Redesigning an antibody Fv against a DUF2007 domain-containing protein

The target was a DUF2007 domain-containing protein from Rhodospirillales, or possibly one domain of it. The site was mostly helical, with a charged face set among hydrophobic side chains. Nothing was measured in the lab: the structures and the effect of every change were computed.

Target sequence: MKELLRSNDVILINWLQVLLKNDGIDTVVFDEYTSVMEGSLGAIQRHIMVSSNQYLNAWKLIKEAGKADQLD

Starting Fv: VH: DVQLVESGGGLVQPGGSRKLSCAASGFKFKKSAMHWVRQAPEMGLEWVAYINSSGSEKYYGDTVKGRFTISRDNPKNTLFLQMTSLRSEDTAMYYCAREGELKKDSGLGMDYWGQGTSVTVSS VL: NIMLTQSPSSLAVSAGERVTMSCKSTQSLLLSFNGKSDLAWYQQKPGQSPKLLIYWASTRASGVPDRFTGSGSGTDFTLTINSVQPEDLAVYYCHQIYTLWTFGGGTKLEIK

Numbering runs sequentially along each chain. Antibody residues are marked HC (heavy chain) or LC (light chain), and unmarked residues belong to the target.

At the start, CDR-L1 lay against Leu19, Asn22, Asp23, Leu61, Glu64 and Ala65. CDR-L3 met Leu56 and Lys60, CDR-H3 covered Lys60, Lys63 and Glu64, and CDR-H2 reached Lys2, Tyr55 and Leu56. Each candidate was built on the current lead, initially this Fv, and compared with it.

With lysine in place of LC Leu31, predicted binding was stronger than for the starting design. The leucine, in CDR-L1, had only grazed Asp23, Leu61 and Glu64. The lysine lay against Asp23 and formed a salt bridge with Glu64. A positive charge between two acids presumably outweighed the hydrogen bonds lost from LC Ser32 to the Asn22 backbone and from LC Trp56 to Glu64. This candidate became the current lead.

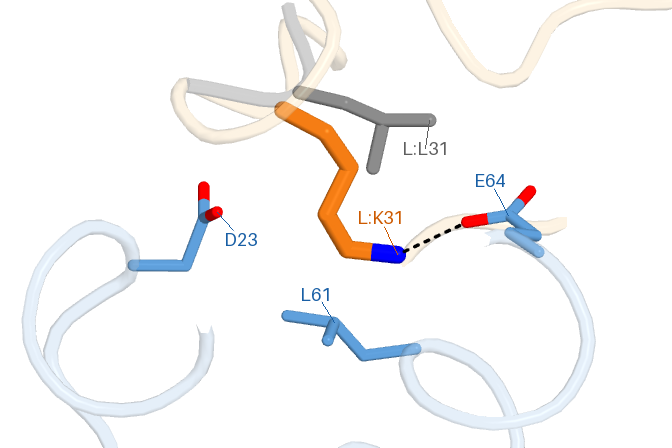
Lysine (orange, new) in place of LC Leu31 (gray, old), with the target's Asp23, Leu61 and Glu64 in blue. Dashes in these pictures mark polar contacts in a single prediction; some don't hold up in repeat predictions, and the text doesn't count them.

Histidine in place of LC Phe33 was predicted to be highly detrimental. Both rings rested on Leu19, Leu61, Glu64 and Ala65 and kept a backbone hydrogen bond to Asp23. The histidine even added a bond to Glu64, and LC Ser32 regained its bond to Asn22. The likely cost was burying a polar ring in a largely hydrophobic patch.

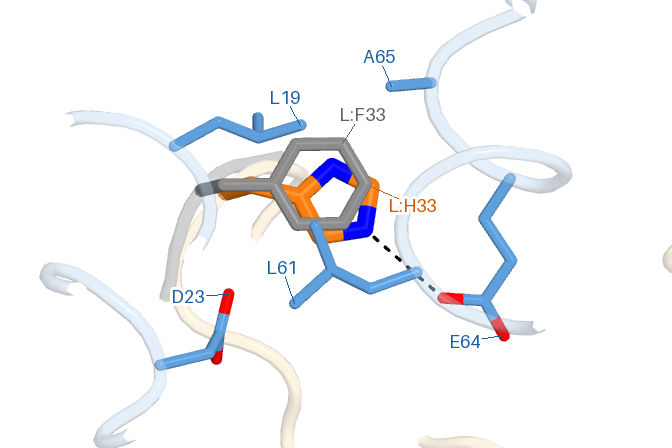
Histidine in place of LC Phe33, with Leu19, Asp23, Leu61, Glu64 and Ala65.

Given glycine in place of HC Ser53 and asparagine in place of LC Ser32, affinity was expected to increase. The CDR-H2 serine had made no lasting contact, and the glycine just brushed Asp72. The asparagine kept its predecessor's contacts with Asn22 and Asp23 and added a hydrogen bond to the Asn22 backbone, while LC Trp56 recovered its bond to Glu64. Either change could have been responsible, and both went into the current lead.

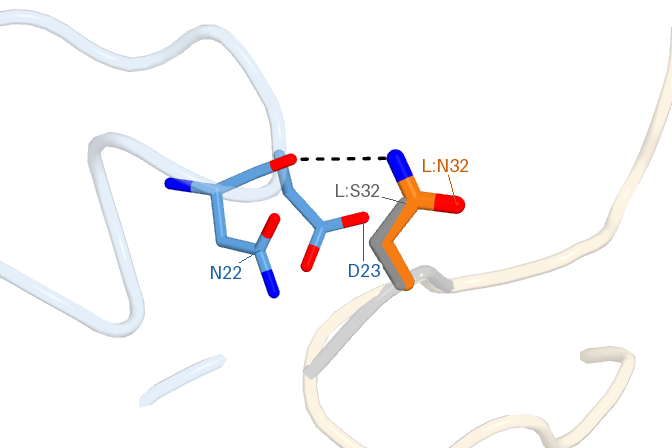
Asparagine in place of LC Ser32, with Asn22 and Asp23.

For phenylalanine in place of both HC Leu102 and HC Leu108, modelled binding deteriorated sharply. In CDR-H3, HC Phe102 kept Glu64 and reached Gly66, but HC Phe108 held only Lys63 and Glu64, giving up Lys60. CDR-L3 gained contacts with Leu56 and Asn57, and LC Trp56 lost its bond. Rigid rings may have fitted these long charged side chains less well than leucine, though neither change was tried alone.

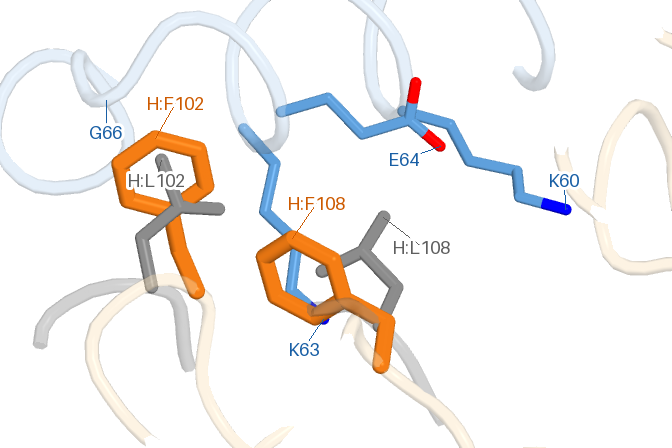
Phenylalanine in place of HC Leu102 and HC Leu108, with Lys60, Lys63, Glu64 and Gly66.

Glycine in place of LC Asn32, with serine in place of LC Asp38, greatly reduced predicted affinity. The asparagine had engaged Asn22 and Asp23, and the aspartate had sat near the like-charged Glu64. The new complex could not be placed reliably, so there were no contacts to interpret. A loosened CDR-L1 was one possible cause.

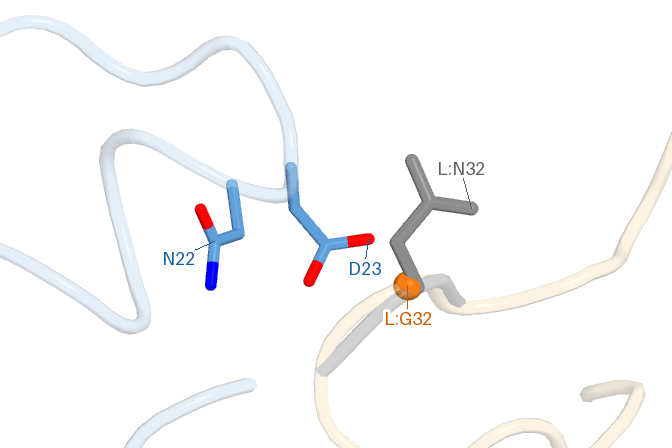
Glycine in place of LC Asn32, with Asn22 and Asp23.

With serine in place of HC Ala33, computed binding was about the same as for the current lead. The CDR-H1 alanine had scarcely reached Lys63, whereas the serine hydrogen-bonded to it. An uncharged hydroxyl may have gained little over the water it displaced, and the alanine stayed.

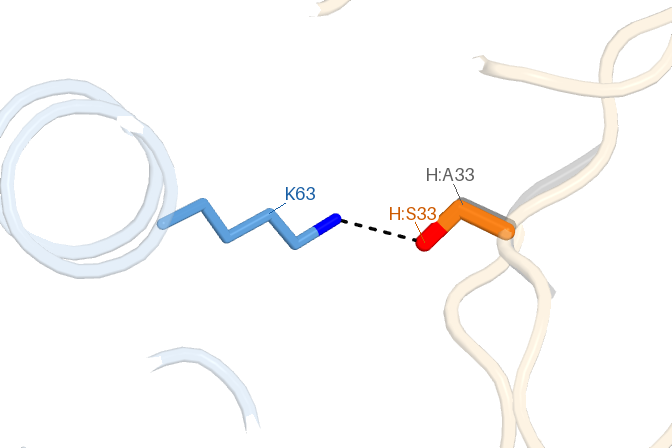
Serine in place of HC Ala33, with Lys63.

Tyrosine in place of LC Leu30, together with isoleucine in place of LC Phe33, was very harmful to predicted binding. The tyrosine, like the leucine, only skimmed Asp23. The isoleucine kept Leu19, Leu61, Ala65 and the backbone bond to Asp23 but no longer covered Glu64. LC Trp56 also let go of Glu64, although LC Asn34 bonded to it and small gains appeared at Leu61 and Asn57. Taken with the histidine result, this suggested that the patch preferred a ring both flat and nonpolar, though the tyrosine may have contributed.

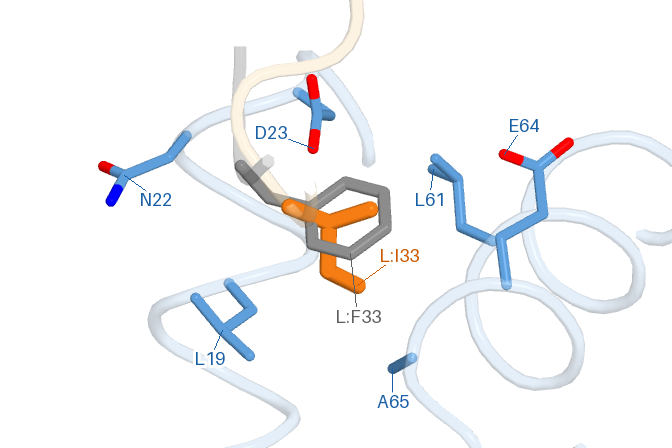
Isoleucine in place of LC Phe33, with Leu19, Asn22, Asp23, Leu61, Glu64 and Ala65.

With tyrosine in place of HC Leu108 and aspartate in place of LC Leu100, affinity was expected to fall steeply. Like phenylalanine before it, the tyrosine retained Lys63 and Glu64 but lost Lys60. The aspartate, in CDR-L3, made no stable contact, losing the leucine's backbone hydrogen bond to Lys60, and the LC Trp56 bond went too. Releasing Lys60 from both sides plausibly explained the drop.

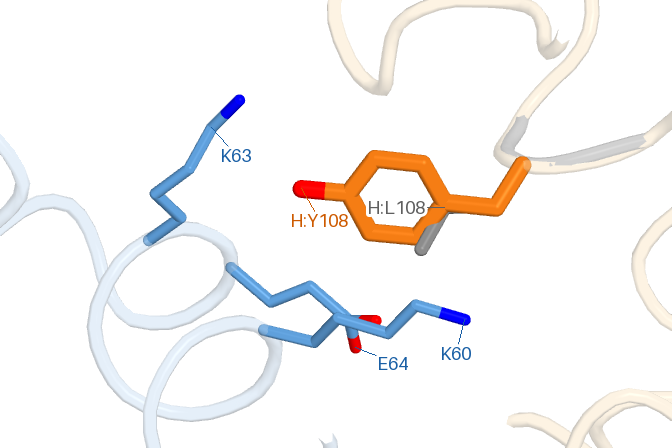
Tyrosine in place of HC Leu108, with Lys60, Lys63 and Glu64, the old binder overlaid on the new pose.

For glutamate in place of HC Ala33 and tyrosine in place of LC Leu100, modelled binding improved. Where alanine had hardly touched Lys63, the glutamate lay along it, formed a salt bridge and also hydrogen-bonded to Trp59. The tyrosine preserved the backbone bond to Lys60 and added packing against Leu56, and LC Thr99 gained a bond to Asn57. The glutamate offered reach and charge that serine had lacked, but the credit could not be divided. The pair was carried forward as the current lead.

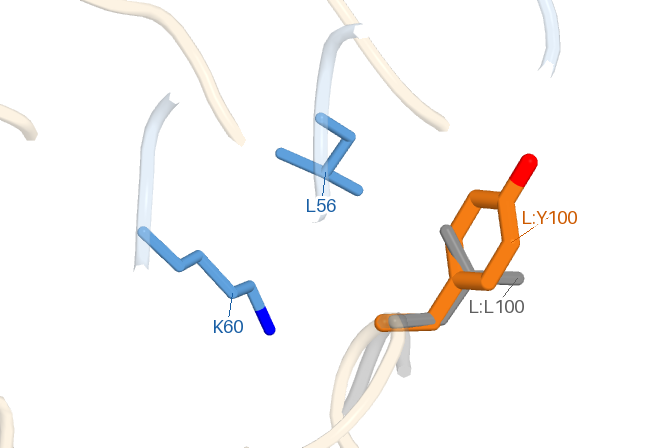
Tyrosine in place of LC Leu100, with Leu56 and Lys60.

Serine in place of both HC Asn52 and LC Thr99 was neutral for predicted affinity. HC Ser52 settled against Trp59, which the asparagine had only brushed, while HC Glu57 also reached Trp59 and HC Ser56 bonded to Asp72. LC Ser99, however, lost the threonine's hydrogen bond to Asn57. Gains and losses may have cancelled, and neither change was kept.

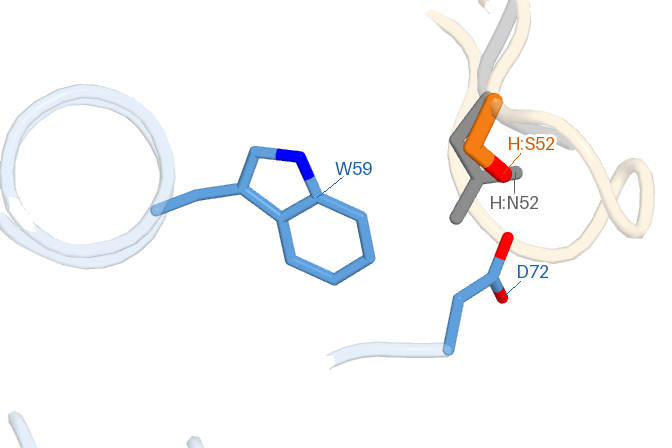
Serine in place of HC Asn52, with Trp59 and Asp72.

With threonine in place of HC Ser56 and leucine in place of LC Tyr98, predicted binding was much weaker. Old and new side chains alike were marginal, the first near Asp72 and the second near Asn57 and Lys60. Yet LC Ile97 and LC Tyr100 both lost their backbone bonds to Lys60, which paired with HC Glu99 instead, and LC Lys31 shifted from Asp23 toward Leu61 and Glu64. The tyrosine may have been holding CDR-L3 in shape.

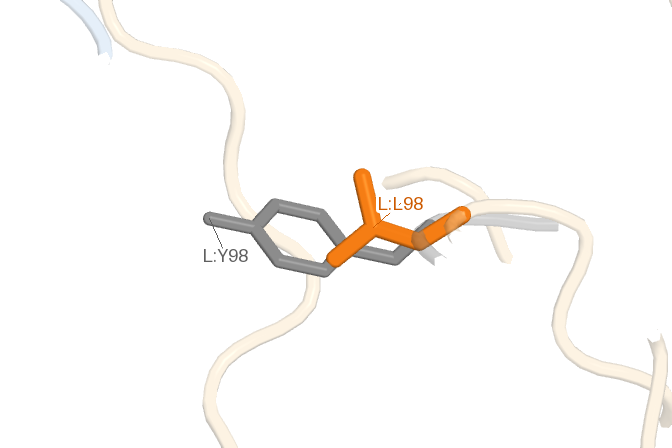
Leucine in place of LC Tyr98, with no target residue close enough to draw.

Tyrosine in place of LC Asp38 was computed to be detrimental. It replaced a like-charge approach to Glu64 with a hydrogen bond and packing, which looked attractive locally. Across the interface, though, HC Glu33 lost its bond to Trp59, and HC Glu57 traded its Lys2 salt bridge and Tyr55 packing for a bond to Tyr55 and contact with Trp59. The change seemed to have nudged the whole pose.

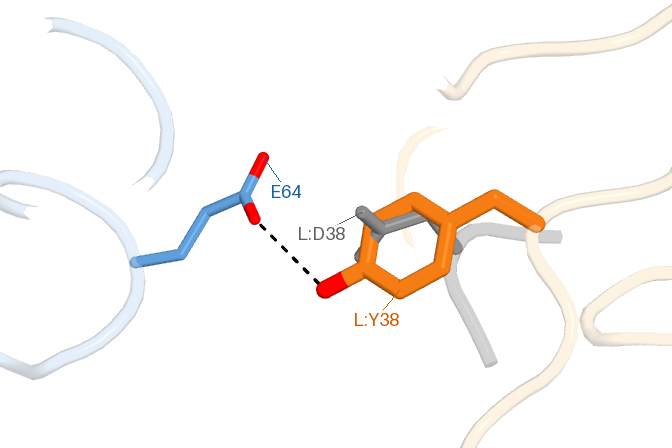
Tyrosine in place of LC Asp38, with Glu64.

Given serine in place of HC Gly100 and proline in place of HC Lys103, affinity was expected to decrease. Neither position held the target before or after. Still, HC Leu108 came off Lys63, and the bonds from HC Glu33 to Trp59 and LC Trp56 to Glu64 disappeared. Removing a glycine and adding a proline both restrict a backbone, so CDR-H3 may have been reshaped.

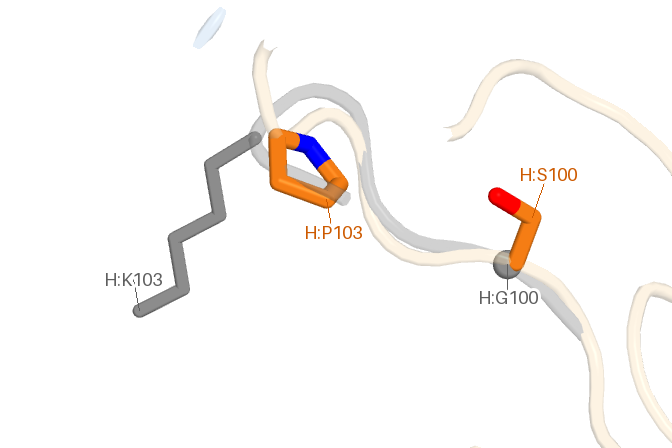
Serine in place of HC Gly100 and proline in place of HC Lys103, with no target residue close enough to draw.

For valine in place of LC Ile97, modelled binding remained essentially unchanged. Both residues bonded to Lys60 through the backbone, which probably made the missing methyl group unimportant. HC Gly100 gained a backbone bond to Lys63 and LC Lys31 met Leu61, without evident benefit. The isoleucine was retained.

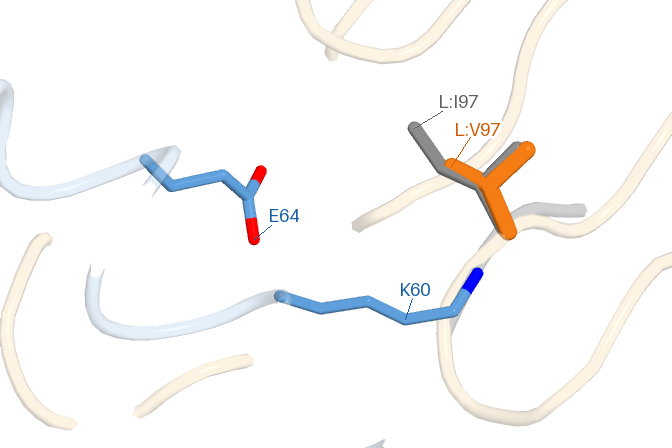
Valine in place of LC Ile97, with Lys60 and Glu64.

Serine in place of HC Tyr59, with threonine in place of LC Tyr98, lowered predicted affinity severely. The CDR-H2 tyrosine had rested on Leu56, which serine could hardly reach. LC Thr98 stayed as peripheral as the tyrosine, but LC Lys31 lost its Glu64 salt bridge, and the hydrogen bonds from LC Trp56 and LC Thr99 went as well. Lost hydrophobic cover and lost loop support could both have mattered.

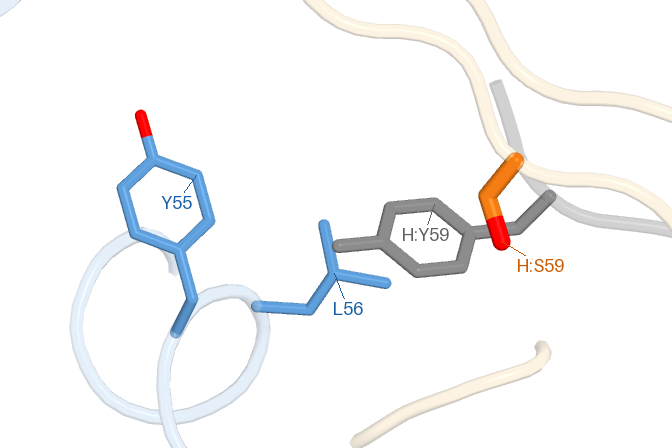
Serine in place of HC Tyr59, with Tyr55 and Leu56.

With proline in place of LC Asp38, computed binding was weaker. The proline removed the like charge near Glu64 and made no lasting contact itself. LC Trp56 gained packing on Glu64, but HC Leu102 left it, HC Glu99 lost its Lys63 salt bridge and HC Glu33 its Trp59 bond. Since no replacement had helped, the aspartate perhaps organized the surrounding loops.

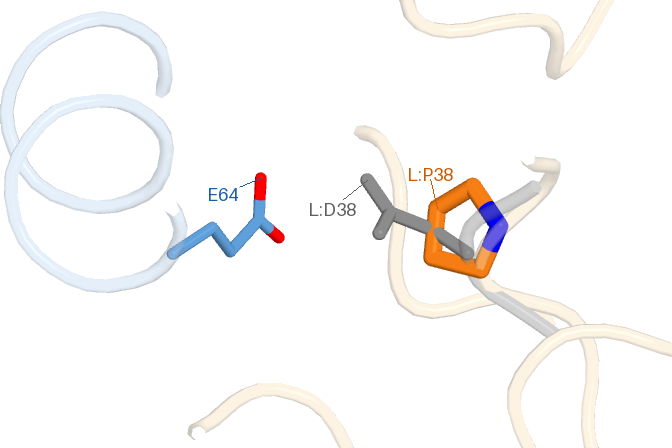
Proline in place of LC Asp38, with Glu64.

Serine in place of LC Asn32, a reversion, was predicted to be neutral. It gave up the hydrogen bond and packing with Asn22, keeping only the backbone bond to Asp23. The Asn22 contacts therefore looked dispensable in this background, hinting that HC Gly53 had contributed to the earlier gain. The current lead kept its asparagine.

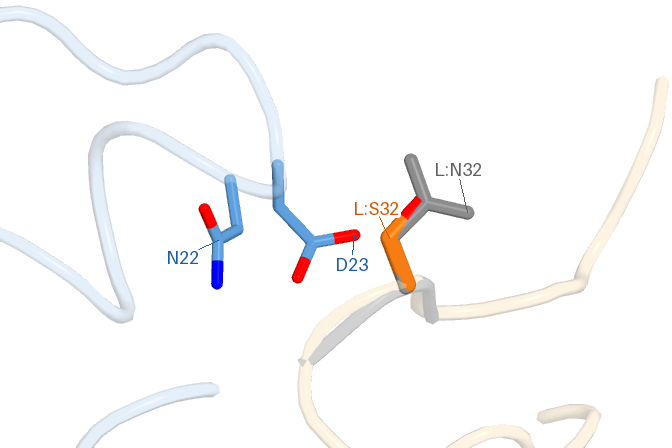
Serine in place of LC Asn32, with Asn22 and Asp23.

With alanine in place of LC Asn32 and glutamine in place of LC Tyr98, affinity was expected to drop a long way. The alanine lost the hydrogen bond to Asn22 but still packed there and bonded to Asp23. The glutamine, like the tyrosine, only skirted Asn57 and Lys60. HC Glu99 gained a salt bridge to Lys60, while HC Glu33 lost Trp59, LC Lys31 lost Asp23 and LC Trp56 lost Glu64. As serine had been tolerated at LC position 32, suspicion fell on the missing tyrosine, although it was never changed alone.

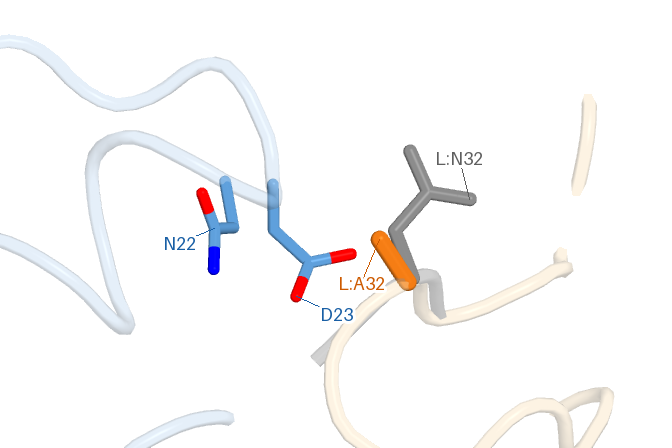
Alanine in place of LC Asn32, with Asn22 and Asp23.

The best design overall carried HC Glu33, HC Gly53, LC Lys31, LC Asn32 and LC Tyr100. It was predicted to bind far better than the starting Fv, with a confidently modelled interface in which HC Ser54 also hydrogen-bonded to Asp72.

Final Fv: VH: DVQLVESGGGLVQPGGSRKLSCAASGFKFKKSEMHWVRQAPEMGLEWVAYINGSGSEKYYGDTVKGRFTISRDNPKNTLFLQMTSLRSEDTAMYYCAREGELKKDSGLGMDYWGQGTSVTVSS VL: NIMLTQSPSSLAVSAGERVTMSCKSTQSLLKNFNGKSDLAWYQQKPGQSPKLLIYWASTRASGVPDRFTGSGSGTDFTLTINSVQPEDLAVYYCHQIYTYWTFGGGTKLEIK

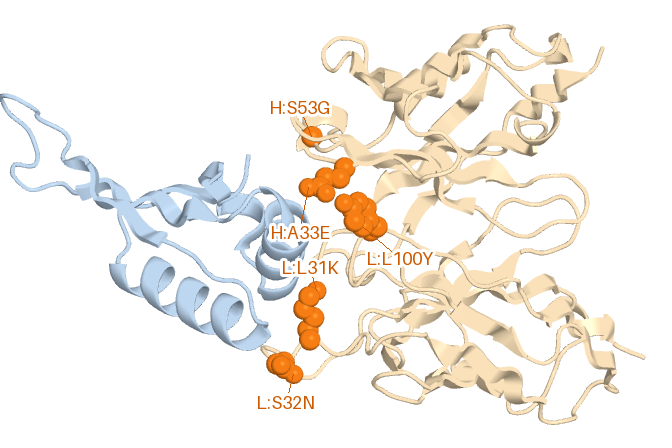
The final complex, target pale blue and binder pale orange, with side chains that differ from the start as orange spheres.

The predictions favored a binder that met the charges on the target's helix with long side chains of opposite sign: LC Lys31 for Glu64, and HC Glu33 alongside HC Glu99 for Lys63. They favored phenylalanine at LC position 33 over Leu19, Leu61 and Ala65, and aromatic cover for Leu56 from HC Tyr59, LC Tyr100 and LC Trp101. Lys60 was best held by the CDR-L3 backbone, with HC Leu108 and LC Trp101 against it. There was some latitude for asparagine or serine at LC position 32 and isoleucine or valine at LC position 97.

The predictions argued against histidine in the hydrophobic patch and, on the evidence of paired changes, against rings at HC position 108, replacing LC Tyr98 or stiffening CDR-H3. They also favored leaving LC Asp38 alone despite its awkward charge. An extra hydrogen bond was seldom enough, and residues that hardly touched the target often appeared to position those that did.